The target was a Bacteroidota RNA polymerase sigma70 factor, or possibly one domain of it.

Target sequence: MNKIIEGCQNNEQSSQRRLYELYAKRMVAVCLRYTDDYEIARDLMHDGFIKVFHCIADYRGYGSFEGWLRRIFVNLSLDYIKKRINRVDIEQVDCLSERERDDFSLTQDIDTMAIYDAIKQLPEVARTIFNMFNIDGYSIKEIGEQLNMSSEAVRSQHSRAKERLRRILMKE

Starting nanobody (VHH) binder, numbered sequentially along the chain: QVQLVESGGGLVQAGGSLRLSCAASGFTVSEKNIYWYRQAPGKEREWVAAILRIFGLTEYADSVKGRFTISRDNAKNTVYLQMNSLKPEDTAVYYCYVYKGGKYWGQGTQVTVSA

This is the structural model for those sequences.
């Protein structure tokens, strides 16, 4: 692994190809979680490796390398999403209370496939916030900064997303 | 205006070969990822091959790997799909595809492989 990273930092095509082969499948899955559009996700993933090879000279070895990669592909997916959101007014939800946000406890018997299928059914903004907060480790403040939303709006959308997911996942 | 025009399809016996062309206009083929997809009757469109703008890296679906080769000719602004050892399962309409601020598909070219 370190040999492949060093080769990419030196612009060696063989190392760049190896890195692509090792991670492409995992990174398209990251993009697909956000876009729910296979052709878009595949294209973002392919262009994302161009960004990886430009940025890999700046990789200092802090944290995991896959974590570093994943952040790049999350950011590219968010850039795509933000362009779509900015062309359409962001939905504001002013009817939900933050006092109800701790009802969601769905950690038992959660099948990864069932969660991903339920996430697909969310509206785009709610899906994006849920992915960022629950899967990719963003704080409410960071999400608000990324999506140009108040923390209150982010919490409202997140609470809405959790309620929809609860209904989908507990439906039998 | 982005436009993609496929050609080279036809009827061929199993084991035969065909070469598909995708002539592009409105963008330079070396500056975008270009994809081949196919759609068999009654099935969803599926990815077949890609040629990437990053150093011309090529990629193939498992079902065609080793039999199909994607390439491009930058002077003619054209992408090719060389299809060898064709099987009846390869029968489909073949499309080239590019993303450039939106999705662009060609009209498709029919490939029919008889047993």
């Amino acid at each position: 692994m370190n040999k492949i990273i060093e080769g990419c930092q030196n612009n060696e095509q063989s190392s760049q190809r190896r890195l692509y082969e090792l991670y492409a499948k995992r990174m398209v899955a990251v993009c697909l979680r956000y876009t729910d559009d296979y052709e878009i996700a595949r294209d973002l993933m392919h262009d994302g490796f161009i960004k990886v090879f430009h940025c890999i000279a700046d990789y200092r070895g802090y944290g995991s390398f896959e974590g570093w990669l994943r952040r790049i592909f999350v950011n590219l997916s968010l850039d795509y999403i933000k362009k779509r959101i900015n062309r359409v007014d962001i939905e504001q939800v002013d009817c939900l209370s933050e006092r109800e946000r701790d009802d969601f406890s769905l950690t038992q018997d959660i099948d990864t496939m069932a969660i991903y299928d339920a996430i697909k059914q969310l509206p785009e903004v709610a899906r994006t916030i849920f992915n960022m907060f629950n899967i990719d480790g963003y704080s409410i403040k960071e999400i608000g900064e990324q999506l140009n939303m108040s923390s209150e709006a982010v919490r409202s959308q997140h609470s809405r997303a959790k309620e929809r997911l609860r209904r989908i996942l507990m439906k039998e | 205006q982005v436009q993609l025009v496929e050609s080279g399809g036809g009827l061929v016996q199993a084991g035969g070969s065909l070469r598909l062309s995708c002539a592009a206009s409105g963008f330079t083929v070396s500056e975008k990822n270009i994809y081949w997809y196919r759609q068999a009757p009654g099935k969803e469109r599926e990815w077949v091959a890609a040629i990437l703008r990053i150093f011309g890296l090529t990629e193939y679906a498992d079902s065609v790997k080793g039999r199909f080769t994607i390439s491009r000719d930058n002077a003619k602004n054209t992408v090719y799909l060389q299809m060898n050892s064709l099987k009846p399962e390869d029968t489909a309409v073949y499309y080239c595809y590019v993303y450039k601020g939106g999705k662009y598909w060609g009209q498709g070219t029919q490939v029919t492989v008889s047993a």

All structures and binding effects described here were computed, and none was measured.

The first mutant carried Arg53Lys in CDR2, where the arginine formed a salt bridge with target Asp47 and packed against Ile50. Carrying this substitution, the binder was predicted to bind about as well as the starting design, which remained the template. Lysine kept both contacts, suggesting that either long, positively charged side chain suited the site.

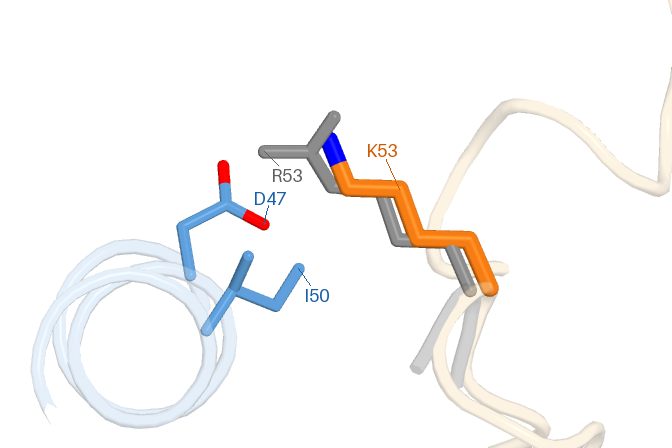
Binder Arg53Lys beside target Asp47 and Ile50, with the old side chain in gray, the new one in orange and target residues in blue. Each close-up shows one of several predicted models, with close polar atoms joined by dashes; some don't hold up in repeat predictions, and the text doesn't count them.

Tyr35Lys replaced a CDR1 tyrosine that lay against target Arg42, Asp43 and His46 and hydrogen-bonded to the latter two. The variant showed greatly reduced predicted binding and was dropped. No reliable pose emerged. Lysine might have paired with Asp43, but it lacked the broad ring and would have brought a positive charge near Arg42.

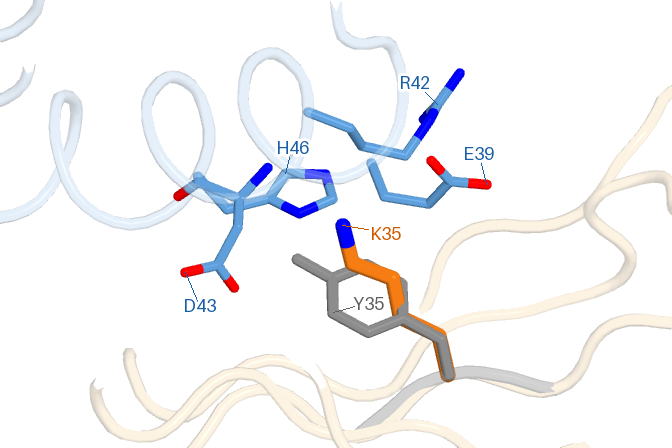
Binder Tyr35Lys, overlaid on the template's pose, with target Glu39, Arg42, Asp43 and His46.

Tyr35Leu put an aliphatic side chain in place of the same ring and its two hydrogen bonds. The modelled interaction with the target suffered severely, and the template was retained. The binder could not be placed with confidence, so hydrophobicity alone appeared insufficient at this polar patch.

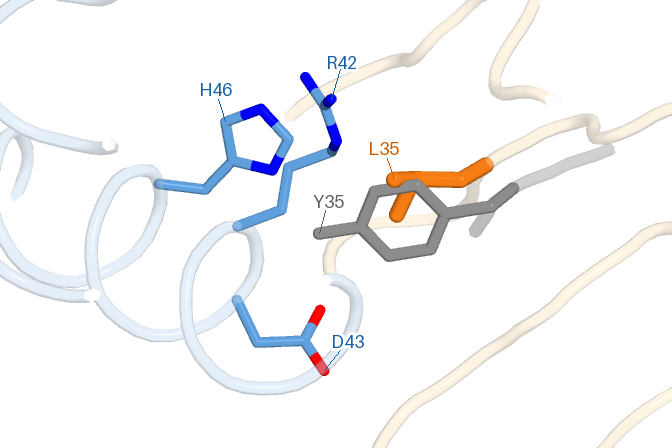
Binder Tyr35Leu with target Arg42, Asp43 and His46.

The next mutant combined Tyr35Lys with Arg53Glu, altering the binder's contacts with target Arg42, Asp43 and His46 and with Asp47 and Ile50. Carrying both, the binder was expected to bind far worse than the template and was set aside. Its pose was unresolved. Glutamate could have repelled Asp47, but Tyr35Lys had been highly damaging alone, so the cost of the charge reversal was unknown.

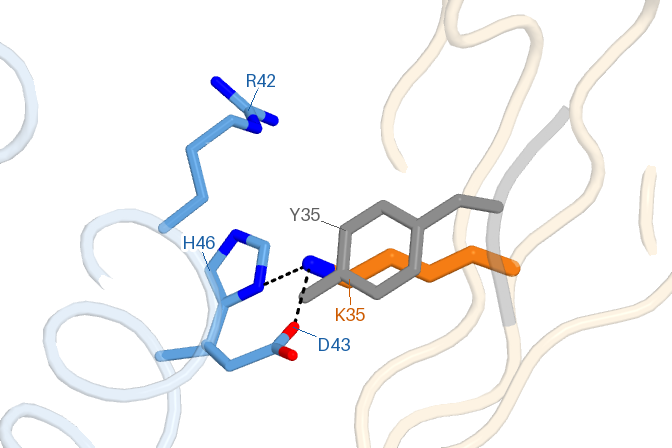
Binder Tyr35Lys in the double mutant, with target Arg42, Asp43 and His46.

Tyr35Trp placed a larger aromatic group where tyrosine met target Arg42, Asp43 and His46. This variant showed sharply reduced computed binding and was not kept. There was no dependable pose. The indole was perhaps too bulky, and its NH was unlikely to reproduce the hydrogen bonds of the tyrosine hydroxyl.

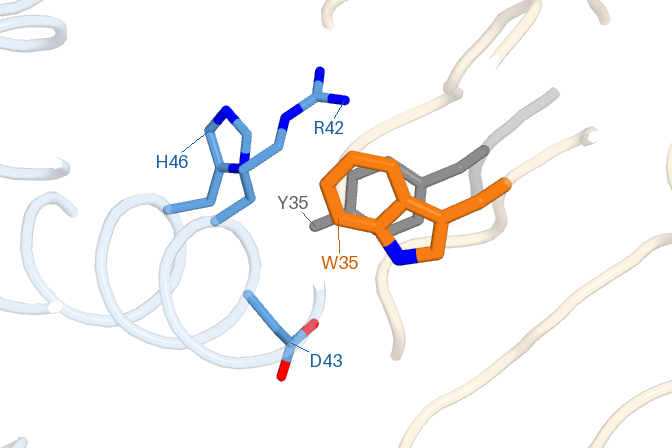
Binder Tyr35Trp with target Arg42, Asp43 and His46.

Leu52Ala and Glu59Tyr were made together in CDR2. The leucine packed against target His46, while the glutamate rested on Tyr20, hydrogen-bonded to Tyr20 and His46, and formed a salt bridge with Arg42. The predicted interaction suffered greatly, leaving the template unchanged. No trustworthy pose was found, and the loss of leucine's bulk, of the negative charge, or of both could have been responsible.

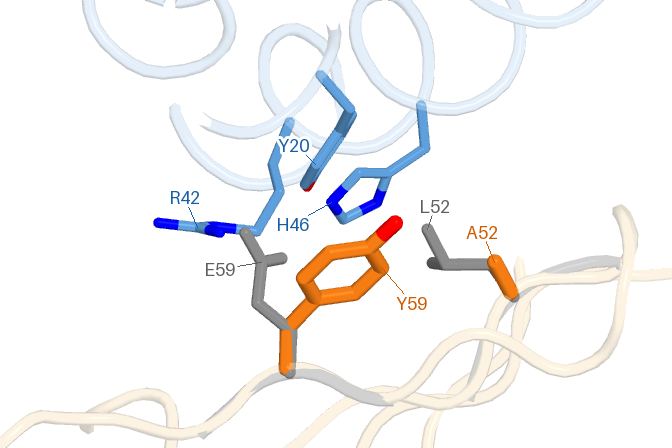
Binder Leu52Ala and Glu59Tyr, overlaid on the template's pose, with target Tyr20, Arg42 and His46.

Thr58His changed a CDR2 residue that only grazed target Arg17. Carrying it, the binder was predicted to bind better than the template, and this mutant became the new template. The histidine made no persistent target contact, although binder Ile54 gained packing against target Phe49. The benefit may have come indirectly through the loop's conformation, but the contacts did not establish a cause.

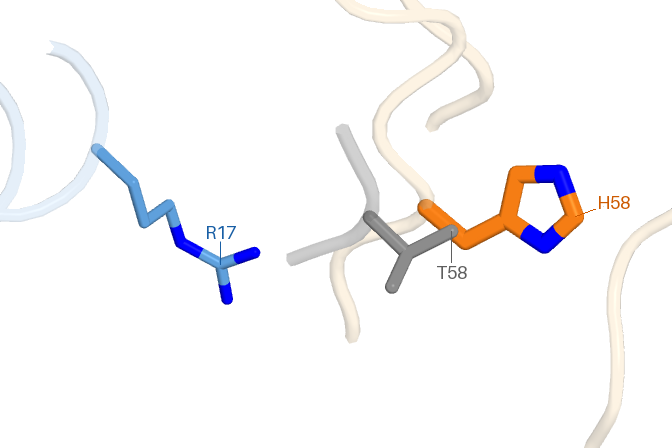
Binder Thr58His with target Arg17.

Leu57Met was then paired with Glu59Ile. In the new template both original residues packed against target Tyr20, and the glutamate also hydrogen-bonded to it. The variant showed reduced predicted binding and was discarded. Met57 merely brushed Arg17 and Tyr20, while Ile59 lay against Tyr20 and His46 without the hydrogen bond. Losing the carboxylate was a plausible cause, though looser packing at position 57 could also have contributed.

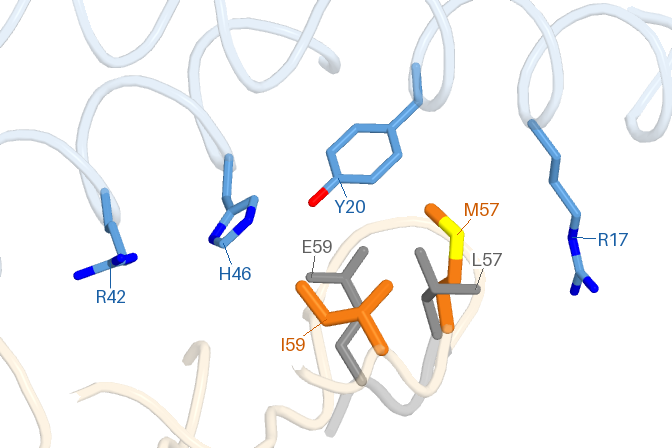
Binder Leu57Met and Glu59Ile with target Arg17, Tyr20, Arg42 and His46.

Phe55Asp and Gly56Ile altered neighboring CDR2 positions. The phenylalanine touched target Gln13, Gln16, Arg17 and Phe53, whereas the glycine had no consistent contact. The modelled interaction benefited, and both substitutions entered the template. Asp55 made a backbone hydrogen bond to Gln13, and Ile56 packed against Phe53. Elsewhere in the binder, Leu52 reached target Ile50, His58 gained a backbone hydrogen bond to Arg17, and Glu59 exchanged its hydrogen bond to Tyr20 for a salt bridge with Arg17. Binder Ile54 lost contact with Phe49 and Phe53. The loop seemed to have resettled with a better match of polar and nonpolar partners, although neither substitution could be credited alone.

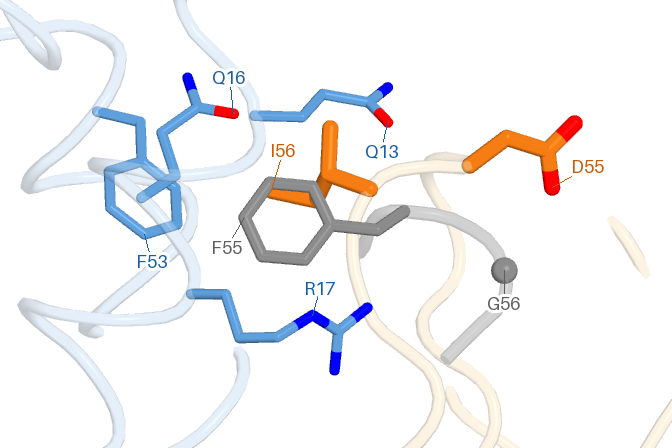
Binder Phe55Asp and Gly56Ile with target Gln13, Gln16, Arg17 and Phe53.

Asp55Asn was combined with Tyr97Asn, changing the residue with a backbone hydrogen bond to target Gln13 and a CDR3 ring that rested on Glu39. Carrying the pair, the binder was expected to bind worse than the template, which was retained. Asn55 scarcely reached Gln13, and Asn97 had no lasting contact. Binder Leu52 lost target Ile50, and His58 and Glu59 lost their bonds to Arg17. New contacts formed from binder Ile54 to Phe53, from Ile56 to Arg17 through a backbone hydrogen bond, and from Glu59 to Tyr20, but apparently did not offset the losses.

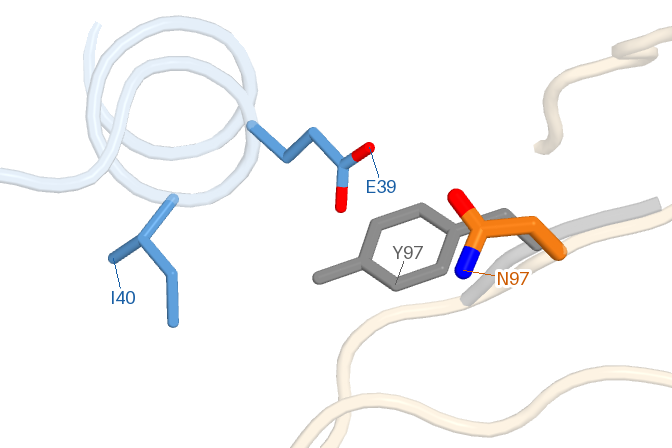
Binder Tyr97Asn with target Glu39 and Ile40.

Leu52Met and Lys103Gly affected two separate loops. The leucine packed against target His46 and Ile50, and the CDR3 lysine formed salt bridges with Asp37 and Glu39 while lying against Ile40. The variant showed much weaker predicted binding and was not adopted. Its placement was uncertain. Glycine could supply neither salt bridge to this acidic patch, which offered a likely explanation, although the methionine was not tested separately.

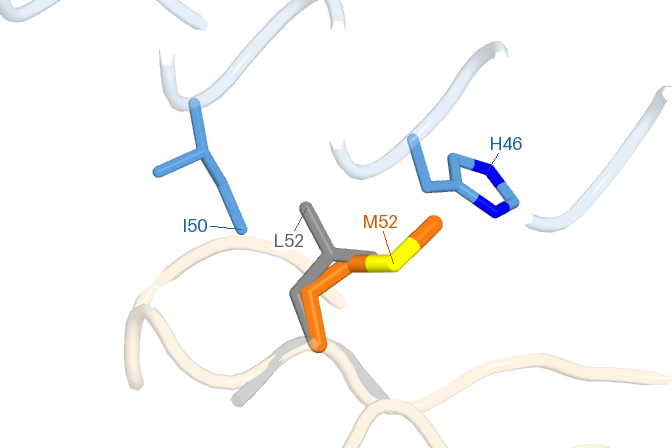
Binder Leu52Met, overlaid on the template's pose, with target His46 and Ile50.

Asn33Asp introduced a charge at a CDR1 residue that hydrogen-bonded to target Asp43 and Asp47. The computed interaction suffered badly, and the template stood. Asp33 sat near the like-charged Asp43 and packed against and hydrogen-bonded to His46. The pose shifted, and binder Tyr35 lost its packing on Asp43 and both original hydrogen bonds. New bonds from binder Tyr35, Arg53 and Tyr97 to target Arg42, Asp43 and Glu39, respectively, did not compensate. Replacing a hydrogen-bond donor with a carboxylate beside two aspartates probably drove the rearrangement.

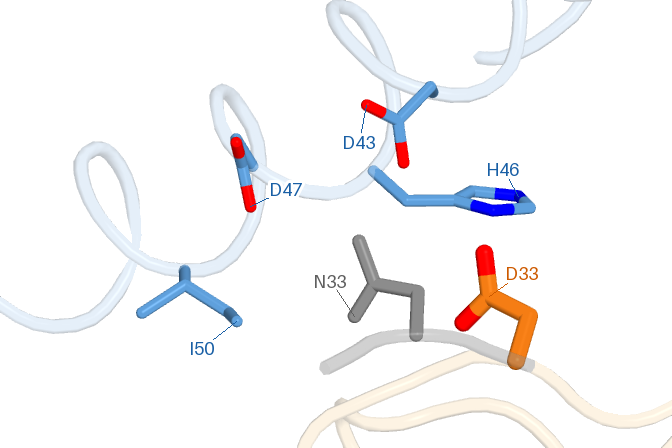
Binder Asn33Asp with target Asp43, His46, Asp47 and Ile50.

Asn33Leu and Tyr97Val put aliphatic residues in place of the amide bonded to target Asp43 and Asp47 and the ring resting on Glu39. Carrying them, the binder was predicted to bind far worse than the template and was dropped. No credible pose was obtained. Leucine could not donate side-chain hydrogen bonds to the aspartates, and valine may have been too short to reach Glu39, but the two effects were not separable.

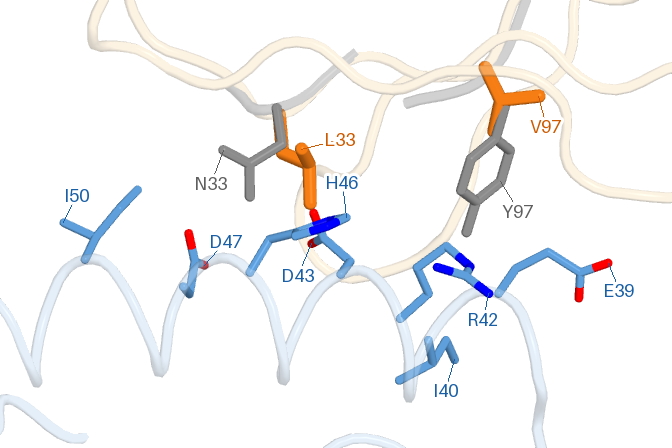
Binder Asn33Leu and Tyr97Val, overlaid on the template's pose, with target Glu39, Ile40, Arg42, Asp43, His46, Asp47 and Ile50.

Tyr35Gln and Leu52Tyr changed two residues that shared target His46, with the tyrosine also contacting Arg42 and Asp43 and the leucine contacting Ile50. The variant showed greatly reduced modelled binding and was not carried forward. It had no well-defined pose. Glutamine offered hydrogen bonding without a ring, and tyrosine may have crowded position 52, so either could have been at fault.

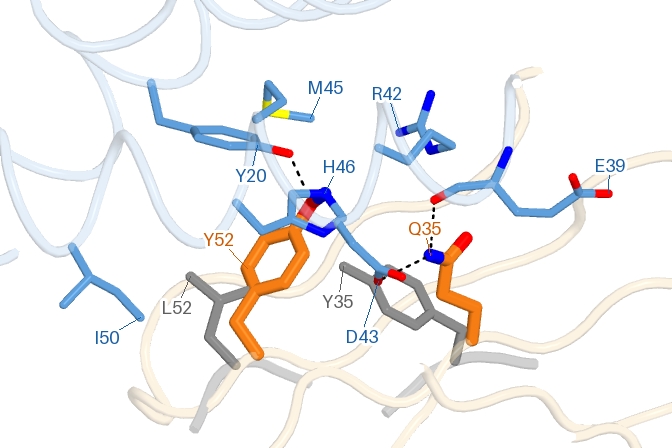
Binder Tyr35Gln and Leu52Tyr with nearby target residues, including Arg42, Asp43, His46 and Ile50.

Glu59Arg reversed the charge of a residue that now formed a salt bridge with target Arg17 and packed against Tyr20. The predicted interaction suffered heavily, and the template was kept. Arg59 still lay against Tyr20, but the salt bridge was gone and the pose moved. Binder Ile56 lost target Phe53, and Leu57 lost Arg17 and Tyr20. Repulsion from Arg17 probably displaced the loop, consistent with a preference for an acidic residue at position 59.

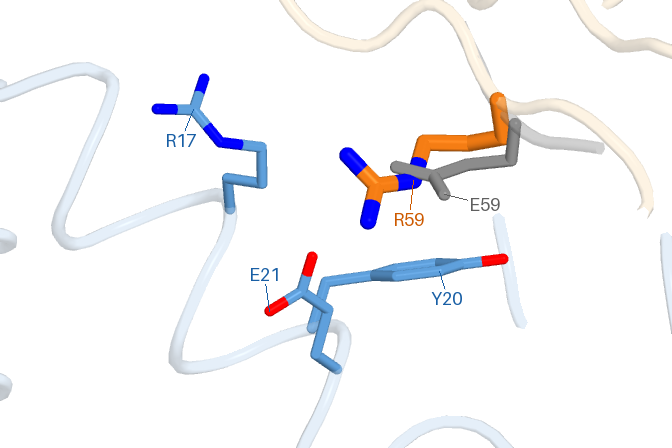
Binder Glu59Arg with target Arg17, Tyr20 and Glu21.

Tyr35Phe was combined with Tyr97Glu, removing the hydroxyl from the ring that contacted target Arg42, Asp43 and His46 and replacing the ring on Glu39. Carrying both, the binder was expected to bind much worse than the template and was set aside. No pose could be assigned reliably. Phenylalanine lacked the hydrogen-bonding group and glutamate may have repelled Glu39, so this mutant did not isolate the value of the hydroxyl.

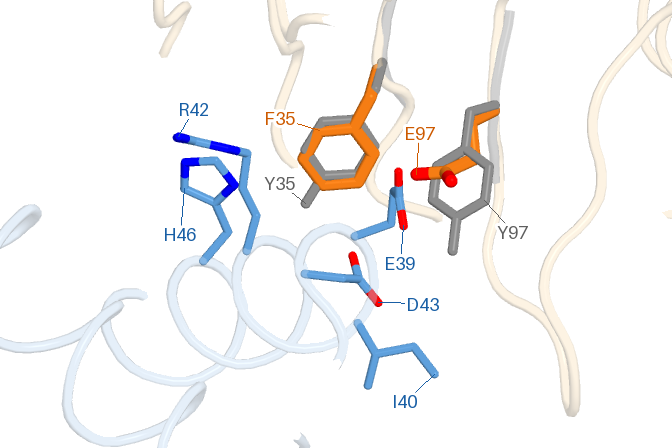
Binder Tyr35Phe and Tyr97Glu, overlaid on the template's pose, with target Glu39, Ile40, Arg42, Asp43 and His46.

Ile54Thr and Leu57Met were introduced together. The isoleucine touched target Ile50, and the leucine packed against Arg17, Tyr20 and Phe53. The variant showed improved predicted binding and became the template. Thr54 kept the Ile50 contact, while Met57 retained all three partners and added Gln16. The flexible methionine may have fitted this surface more fully. However, it had also appeared in the weaker mutant with Glu59Ile, in a different loop sequence, and the gain could equally have involved the threonine.

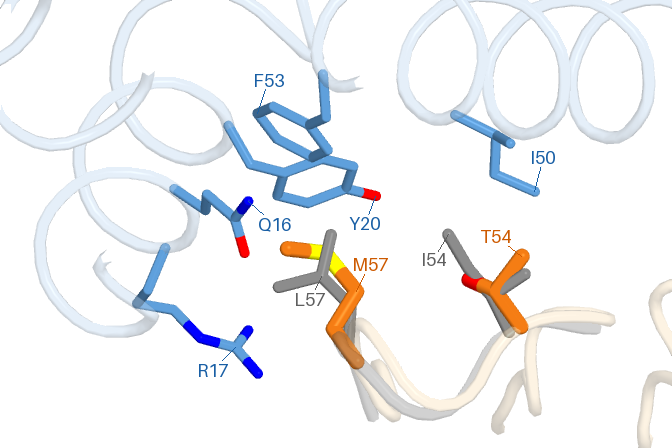
Binder Ile54Thr and Leu57Met with target Gln16, Arg17, Tyr20, Ile50 and Phe53.

Leu52Ile and Arg53Val replaced the leucine lying against target His46 and Ile50 and the arginine that paired with Asp47 and also packed against Ile50. The modelled interaction suffered, and neither substitution was kept. Ile52 contacted only His46 and Val53 barely reached Ile50, although binder Ile56 gained packing against Gln16. The lost salt bridge and thinner coverage of Ile50 probably accounted for the decline.

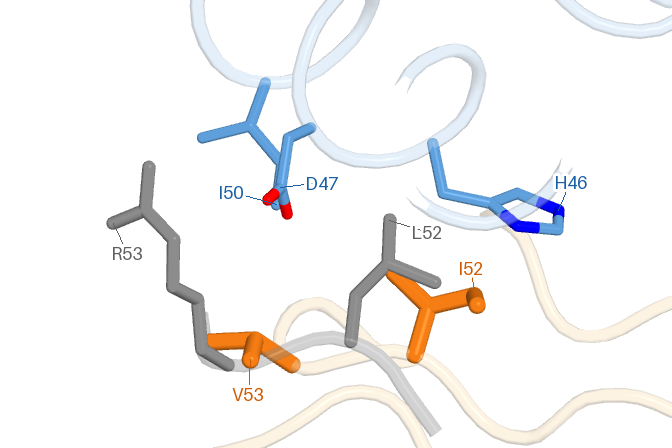
Binder Leu52Ile and Arg53Val with target His46, Asp47 and Ile50.

The best design overall carried Ile54Thr, Phe55Asp, Gly56Ile, Leu57Met and Thr58His, all in CDR2. It was predicted to bind far better than the starting nanobody, and its interface was modelled with moderate confidence.

Final sequence: QVQLVESGGGLVQAGGSLRLSCAASGFTVSEKNIYWYRQAPGKEREWVAAILRTDIMHEYADSVKGRFTISRDNAKNTVYLQMNSLKPEDTAVYYCYVYKGGKYWGQGTQVTVSA

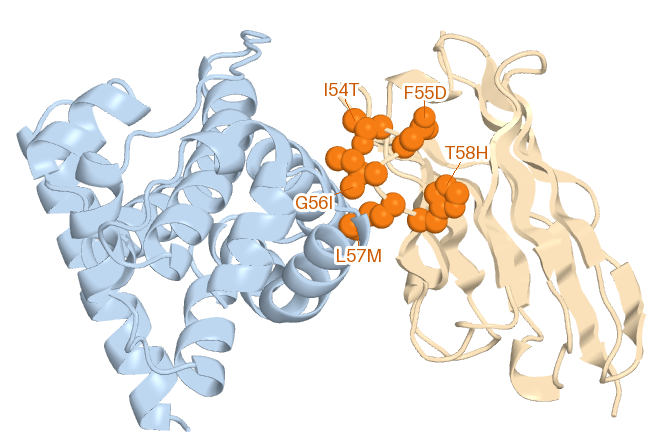
The whole final complex, with the target in pale blue, the binder in pale orange and the side chains that differ from the start as orange spheres.

Taken together, the predictions favored a polar core against the target helix bearing Arg42, Asp43, His46 and Asp47. At binder position 35 they favored tyrosine, whose ring and hydroxyl together appeared to fit where lysine, leucine and tryptophan did not. Position 33 called for a neutral hydrogen-bond donor such as asparagine, position 53 for arginine or lysine facing target Asp47, and position 59 for glutamate facing Arg17. Evidence for keeping binder Leu52 against His46 and Ile50, Tyr97 against Glu39, and Lys103 against Asp37 and Glu39 came only from double mutants. Binder Tyr37, Trp47, Tyr99 and Trp105 packed around target Glu39, Ile40 and Arg42 but were never varied.

The room for predicted improvement lay in binder positions 54 to 58. The favored combination placed threonine against target Ile50, isoleucine against Phe53 and methionine across Gln16, Arg17, Tyr20 and Phe53, alongside Asp55 and His58. The predictions argued against replacing binder Tyr35, placing an acid beside target Asp43 or a base beside Arg17, and trading the binder's salt bridges for small or nonpolar side chains.